The binder covers a largely helical surface on a bacterial phasin domain-containing protein, where aromatic and aliphatic side chains lie among asparagines, glutamines and lysines.

Target sequence: MPYQEFQENWRIFSELIDQIPHIENEQIKTLIKQYIEQNLIILNDVFTTSIDNLKSLQNAKTVNDVICTQARFTNEVSKKLSLSTQRFINTSLGHIADYNEWLKAHCDLATD

Starting sequence of the 79-residue minibinder: SLRERVKELLREVAEAGERGDLERILKLMVELAETLEDMDREAPSYFGPYIAYNTNVFIGKAVQGEDPDETKRFIEDLL

The predicted pose of the binder on its target:
């Protein structure tokens, strides 16, 4: 399940943060810190976008309004993910690419 | 706890999805959004963003009006 996978990744991510002080190579330490920062930025952006979209649904008057709202949501999340440093994320955790493909699949459904 | 409240809200969404009650689902989404904001304010984690994002996906499935059992299973898998 995606929720269990996120929980496992959060645990691994937290362990990596705990290991940062023990890393002797300053260039590697800096890269790991940048990776962590990018993940936190993406997480916050996705959260904010998702919350705003859930709240905007109260203004929907028709089924078509809901469809357009969800299409906009999917587009906005896809843009935020493409603005991230996807290479670092894909290399380090292996799961952001799956998240992007899941987003793309739902956007394709909205265009039907 | 707020996390338990989120789980209760998701169960109510699953029940509304089983009935095809889109209006109830949308009203629950506002309450869910407010609860997730409170939870994030107290303790940020992956749980809030995960639930917020995937609940939006559920709304897309619900408006297609396909199989209420499938929409219920989708929500239950989030729990």
């Amino acid at each position: 399940m995606p929720y269990q996978e996120f929980q496992e990744n959060w645990r691994i991510f937290s362990e990596l943060i705990d290991q940062i002080p023990h890393i002797e190579n300053e260039q590697i330490k800096t890269l790991i810190k940048q990776y962590i920062e990018q993940n936190l930025i993406i997480l916050n952006d996705v959260f904010t976008t998702s919350i705003d979209n859930l709240k905007s649904l109260q203004n929907a008057k028709t089924v078509n309004d809901v469809i357009c709202t969800q299409a906009r949501f999917t587009n906005e999340v896809s843009k935020k993910l493409s603005l991230s440093t996807q290479r670092f994320i894909n290399t380090s955790l292996g799961h952001i690419a799956d998240y992007n493909e899941w987003l793309k699949a739902h956007c394709d459904l909205a265009t039907d | 706890s707020l996390r338990e409240r989120v789980k209760e809200l998701l169960r109510e969404v699953a029940e509304a999805g089983e009935r095809g009650d889109l209006e109830r689902i949308l009203k629950l989404m506002v309450e869910l959004a407010e609860t997730l904001e409170d939870m994030d304010r107290e303790a940020p984690s992956y749980f809030g963003p995960y639930i917020a994002y995937n609940t939006n996906v559920f709304i897309g499935k619900a408006v297609q009006g396909e199989d209420p059992d499938e929409t219920k299973r989708f929500i239950e898998d989030l729990l």

All structures and effects here come from computing and comparing predicted complexes, and none is measured.

At the start, the binder's second helix lies along the target from Phe47 to Gln58, with a salt bridge from binder Glu37 to target Lys55. The following loop reaches target Trp10, and the third helix runs from target Phe6 and Leu43 across to Val66. This sequence is the first working design, and it is replaced only when a variant ranks above it.

In silico, alanine 52 to leucine with isoleucine 59 to methionine should lower affinity for the target. Both sit in the binder's third helix, where Ala52 rests against target Phe47 and Ile59 against target Leu57 and Gln70. Leucine may crowd a space suited to a methyl group, but the design has no reliable pose, and either mutation could be responsible.

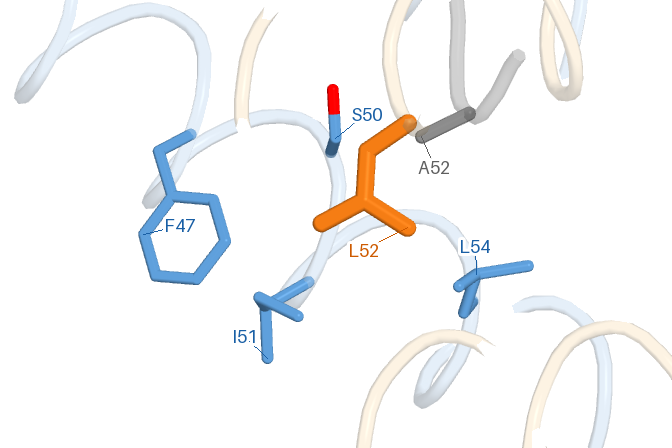
Alanine 52 to leucine, with the old side chain gray, the new one orange, and target Phe47, Ser50, Ile51 and Leu54 blue. Only one of the repeated predictions is pictured each time, with dashes for its possible hydrogen bonds; the text follows the consensus of the predictions, so the two can differ.

Alanine 52 to methionine with leucine 79 to methionine, compared with the working design, produces looser predicted binding. Leu79, at the binder's end, has no lasting contact with the target, so suspicion falls on the longer side chain facing target Phe47. The new complex is too uncertain to confirm this.

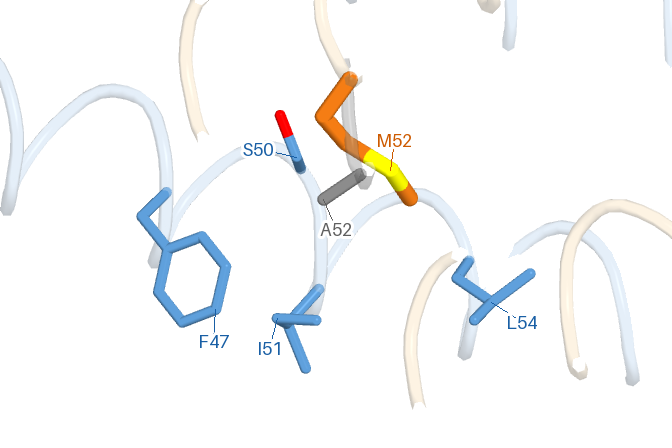
Alanine 52 to methionine, beside target Phe47, Ser50, Ile51 and Leu54.

For alanine 33 to lysine with asparagine 56 to methionine, the computed binding verdict is unfavorable. Binder Ala33 nestles among target Ile51, Leu54 and Lys55, while binder Asn56 hydrogen bonds to target Asn53, Gln70 and the Ser50 backbone. No trustworthy pose emerges, but lysine may be too large for its site, and methionine cannot replace an amide's hydrogen bonds.

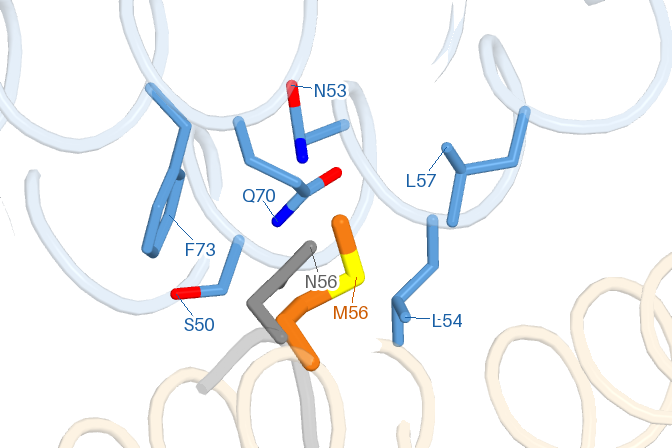
Asparagine 56 to methionine, laid onto the earlier pose among target Ser50, Asn53, Leu54, Gln70 and Phe73.

As modelled, arginine 3 to valine should reduce affinity. Arg3 lies in the binder's first helix without a steady target partner, and the mutant cannot be placed reliably, so contacts do not explain the result. Valine's modest helix propensity is one possible cause.

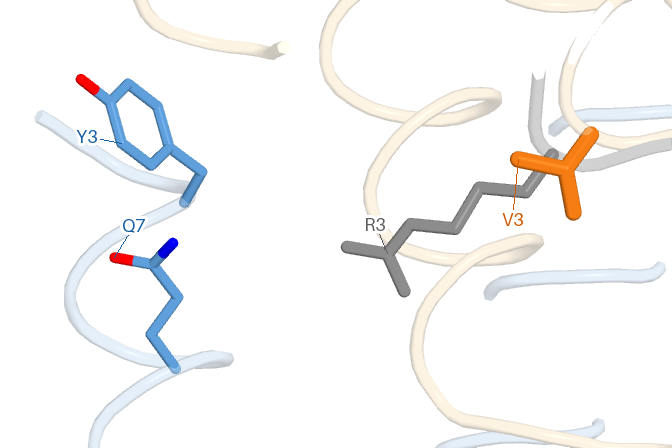
Arginine 3 to valine, shown with target Tyr3 and Gln7.

Alanine 52 to glutamine gives weaker predicted binding than the working design. Its contacts are unresolved, but this time the position facing target Phe47 changes alone. Leucine, methionine and glutamine differ in shape and polarity yet are all larger than alanine, which suggests that space is the constraint.

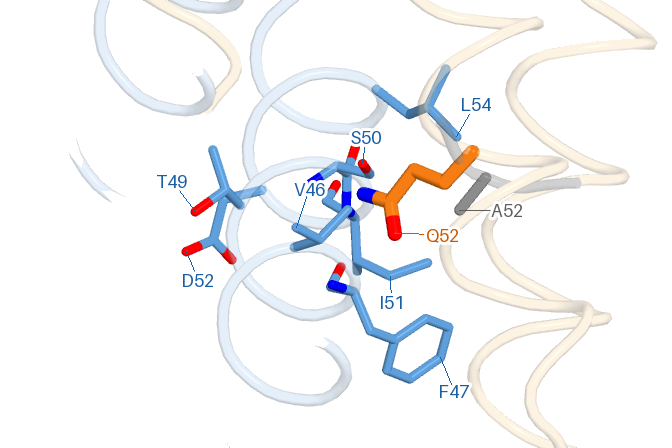
Alanine 52 to glutamine, laid onto the earlier pose near target Phe47, Ser50, Ile51 and Leu54.

Looking at leucine 26 to lysine with tyrosine 46 to phenylalanine, the predicted effect on binding is favorable. In the binder's second helix, Leu26 leans on target Leu57, whereas Lys26 lies along target Gln58 and hydrogen bonds to the backbone of Gln58 and Ala60. A target helix ends here, and its exposed carbonyls plausibly suit an amine. In the binder's loop, Phe46 keeps target Trp10 and trades Leu43 for Leu40. Contacts also appear with target Tyr3, Thr62 and Ile67, while a few others fade. Neither mutation can be credited alone, and both enter the working design.

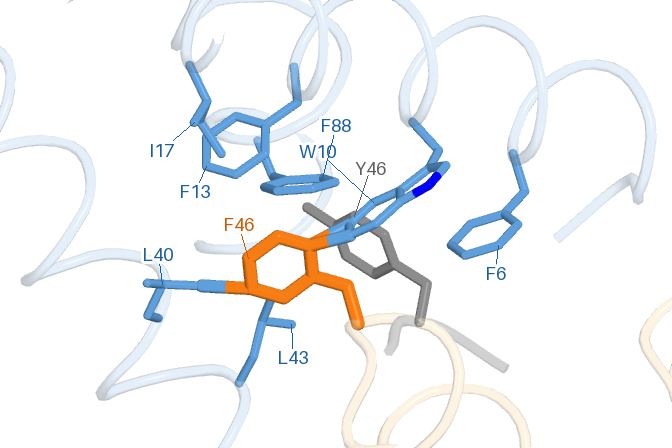
Tyrosine 46 to phenylalanine, with target Trp10, Phe13, Ile17, Leu40 and Leu43.

In silico, tyrosine 50 to leucine with tyrosine 53 to leucine should weaken binding. These third-helix rings meet aromatic partners, binder Tyr50 at target Phe6 and binder Tyr53 at target Phe73, alongside Val77. Leucine is hydrophobic but shorter and has no flat face, so it may cover these surfaces less well. There is no dependable pose to check this against.

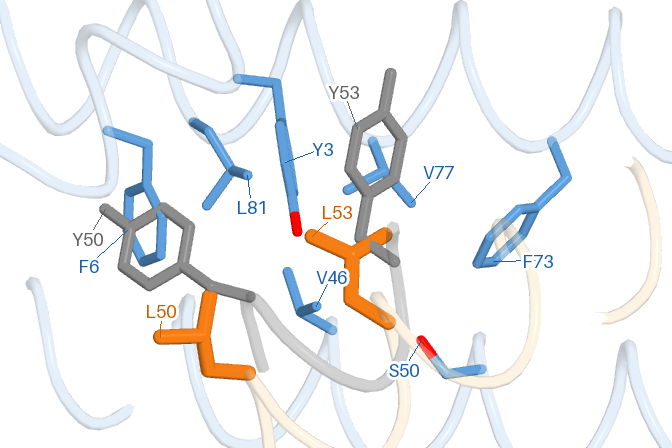
Tyrosines 50 and 53 to leucine, near target Tyr3, Phe6, Phe73 and Val77.

Proline 49 to arginine, set against the working design, produces looser modelled binding. Pro49 sits early in the binder's third helix, touching target Leu43 and Phe47. The arginine's placement is uncertain, but a long, charged side chain is probably a poor match for this nonpolar patch.

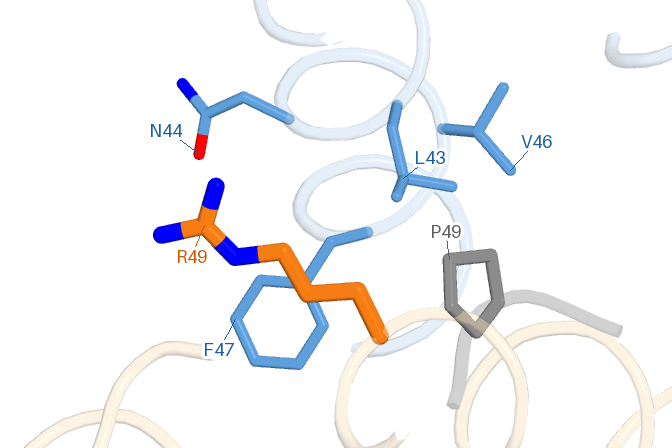
Proline 49 to arginine, beside target Leu43, Asn44, Val46 and Phe47.

For proline 49 to isoleucine with asparagine 56 to threonine, the computed verdict is strongly unfavorable. The pair alters both the contact with target Leu43 and Phe47 and the hydrogen bonds to target Ser50, Asn53 and Gln70. Isoleucine is bulkier than proline, and threonine is unlikely to bridge the partners of an amide. The complex is unresolved, and the loss cannot be divided between them.

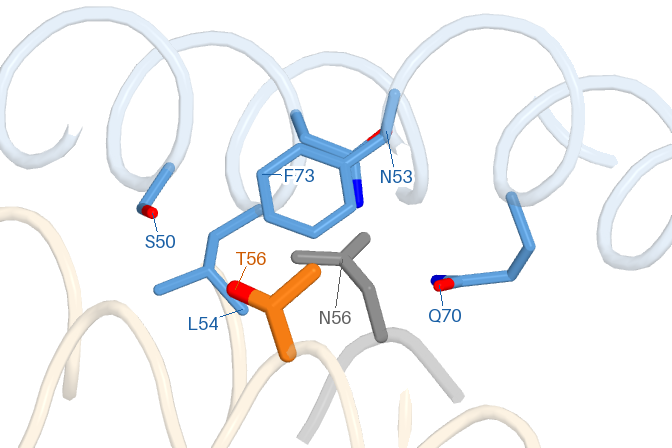
Asparagine 56 to threonine, among target Ser50, Asn53, Leu54, Gln70 and Phe73.

Glycine 48 to valine with threonine 55 to arginine is expected to lower affinity sharply. Binder Gly48 only grazes target Phe47, and binder Thr55 rests on target Leu54. Both mutations add bulk to the third helix and might hold it away from the target, though no reliable structure shows this.

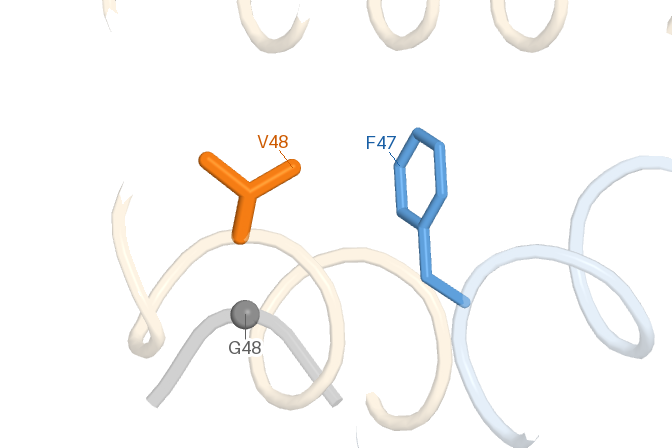
Glycine 48 to valine, next to target Phe47.

Phenylalanine 47 to lysine in the binder produces tighter predicted binding than the working design. The old ring lies against target Trp10, which the lysine only brushes, while binder Tyr53 and Val57 gain contact with target Tyr3. The local contact does not explain the gain, but removing the ring may let the third helix settle differently. Lys47 is carried forward.

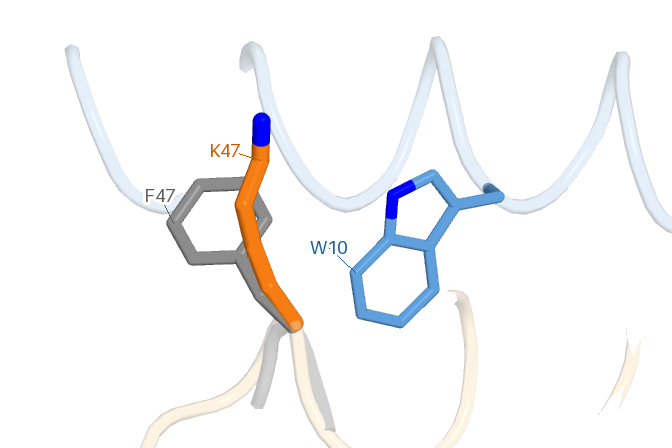
Phenylalanine 47 to lysine beside target Trp10, with the old binder laid onto the new pose.

Looking at glutamine 64 to lysine, the modelled binding verdict is neutral. Either side chain, late in the binder's third helix, touches target Ile67, perhaps through the methylene groups they share. The working design keeps Gln64.

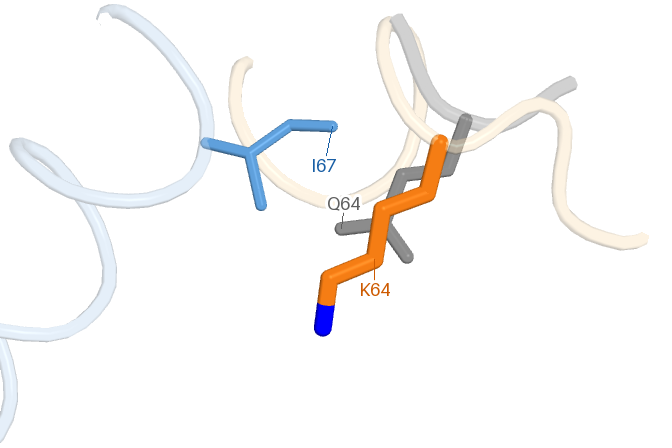
Glutamine 64 to lysine, next to target Ile67.

In silico, tyrosine 50 to isoleucine with glutamine 64 to phenylalanine should lower affinity. Binder Tyr50 at this stage touches target Trp10 and hydrogen bonds to target Gln7, and isoleucine retains only Trp10. Binder Phe64 still meets target Ile67, but binder Asn56 loses a hydrogen bond to target Gln70. The missing tyrosine ring and hydroxyl are the likelier cause, although that mutation is not tested alone.

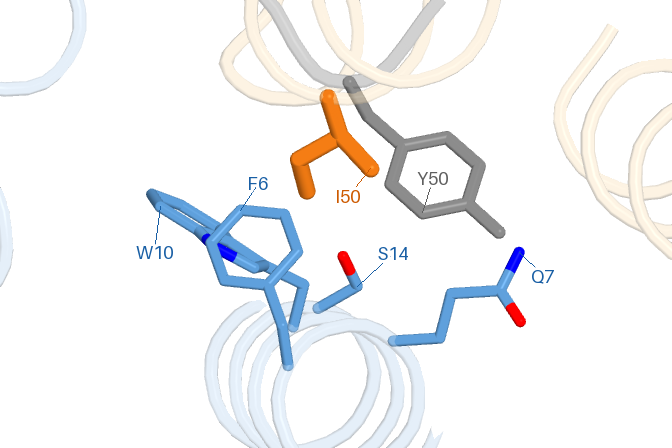
Tyrosine 50 to isoleucine, with target Phe6, Gln7, Trp10 and Ser14.

Methionine 29 to alanine with valine 57 to glutamate gives stronger computed binding than the working design. In the binder's second helix, alanine largely gives up the methionine's contact with target Leu54 and Leu57. In the third, Glu57 stays against target Tyr3 and adds a hydrogen bond to target Thr74. Binder Lys26 now reaches target Leu57, and binder Tyr50 shifts from target Gln7 to Asn9. Either reduced crowding or the new hydrogen bond could help, and both mutations are kept.

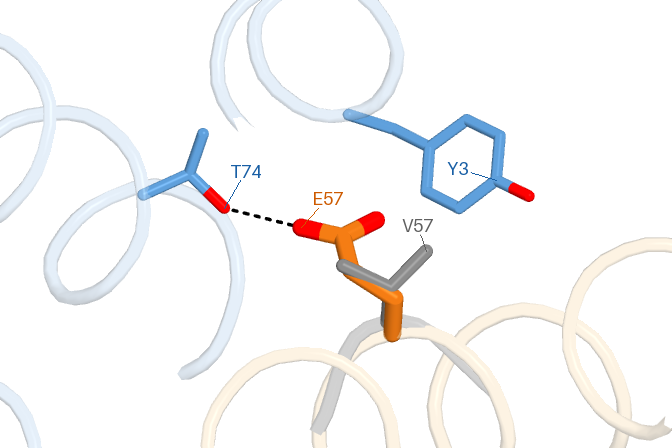
Valine 57 to glutamate, with target Tyr3 and Thr74.

For phenylalanine 46 to tyrosine with glutamate 57 to valine, both returns to starting residues, the predicted verdict is favorable. Binder Tyr46 keeps target Phe13 and Ile17 and exchanges Leu40 for Trp10. Binder Val57 holds target Tyr3 but gives up the bond to Thr74, which binder Tyr53 now touches, and binder Asn56 regains its bond to target Gln70. This becomes the working design. The result hints that Lys26 and Ala29 drove the earlier paired gains, though neither is isolated.

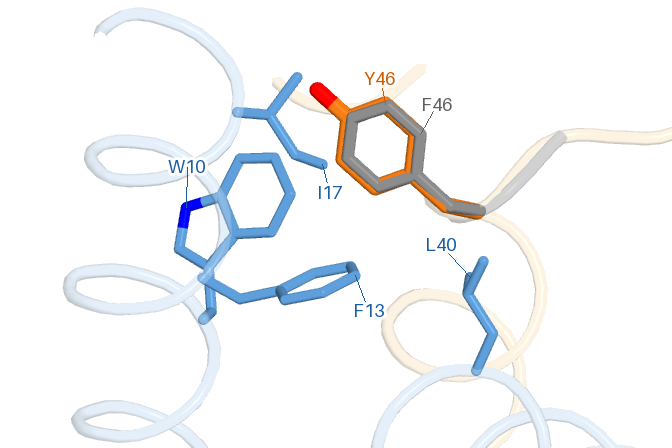
Phenylalanine 46 to tyrosine, among target Trp10, Phe13, Ile17 and Leu40.

As modelled, tyrosine 50 to leucine with valine 63 to phenylalanine should reduce affinity. Binder Tyr50 now spans target Phe6, Asn9, Trp10, Phe13 and Leu43, with a hydrogen bond to Asn9, while leucine reaches only Phe6 and Trp10. Binder Phe63 meets target Val63 and Val66 just as valine does. The loss again points toward the tyrosine, although crowding by the new ring is possible.

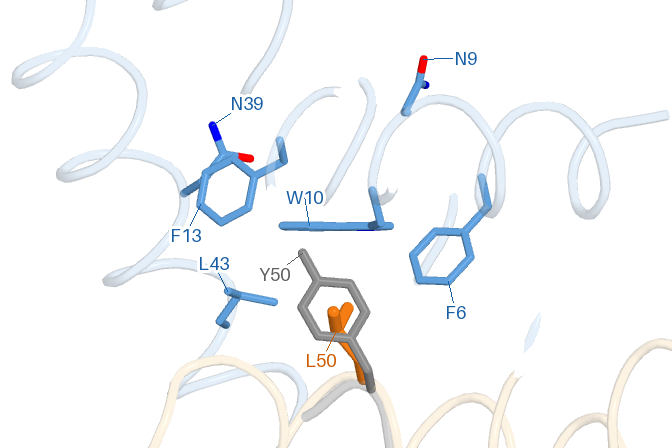
Tyrosine 50 to leucine, among target Phe6, Asn9, Trp10, Phe13 and Leu43.

Lysine 26 to glutamate with leucine 78 to phenylalanine, compared with the working design, produces much looser predicted binding. Binder Glu26 still lies against target Leu57 and Gln58 but loses the hydrogen bonds to the Gln58 and Ala60 backbone, as a carboxylate cannot donate to carbonyls. In the binder's fourth helix, Leu78 touches target Trp10, whereas Phe78 finds no lasting partner. Both losses may contribute, and neither mutation is kept.

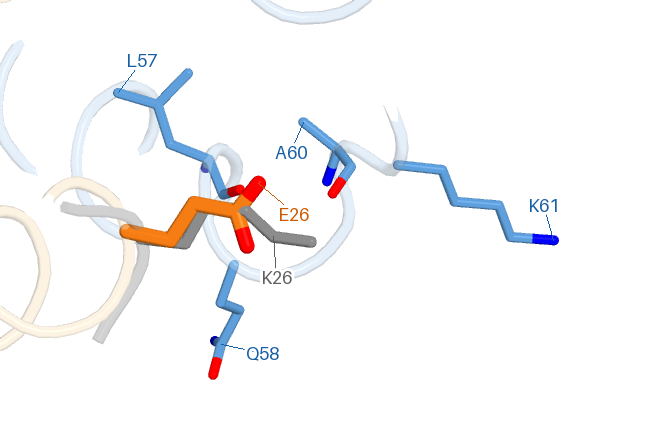
Lysine 26 to glutamate, beside target Leu57, Gln58, Ala60 and Lys61.

The best design overall is the one that restores Tyr46 and Val57. It differs from the start by leucine 26 to lysine, methionine 29 to alanine and phenylalanine 47 to lysine, ranks far above it, and has a confidently predicted interface.

Final sequence: SLRERVKELLREVAEAGERGDLERIKKLAVELAETLEDMDREAPSYKGPYIAYNTNVFIGKAVQGEDPDETKRFIEDLL

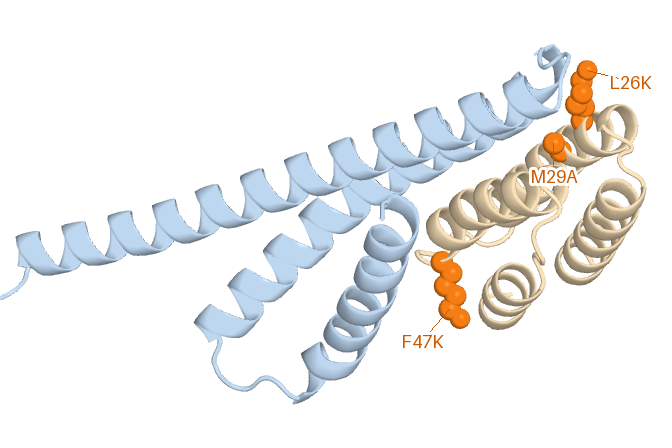
The whole final complex, with the target pale blue, the binder pale orange and the side chains that differ from the start as orange spheres.

Against this target, the predictions favor a binder whose third helix carries the center of the interface. That means compact Pro49 and Ala52 against target Phe47, and an amide at binder position 56 to link target Ser50, Asn53 and Gln70. Binder tyrosines 46, 50 and 53 cover the target's aromatic surface, from Phe13 and Trp10 to Phe6 and Phe73, with binder Leu78 also resting on Trp10. At binder position 47, lysine is preferred to phenylalanine, while position 64 accepts glutamine or lysine.

On the binder's second helix, the favored designs offer a lysine at 26 to the backbone of target Gln58 and Ala60 and a small residue at 29, and they retain the untested salt bridge from Glu37 to target Lys55. The predictions argue against enlarging binder Ala52 or placing arginine at 49. On the less direct evidence of paired mutations, they also disfavor added bulk at 48 and 55, replacing Asn56, aliphatic substitutes for Tyr50 and Tyr53, and a negative charge at 26.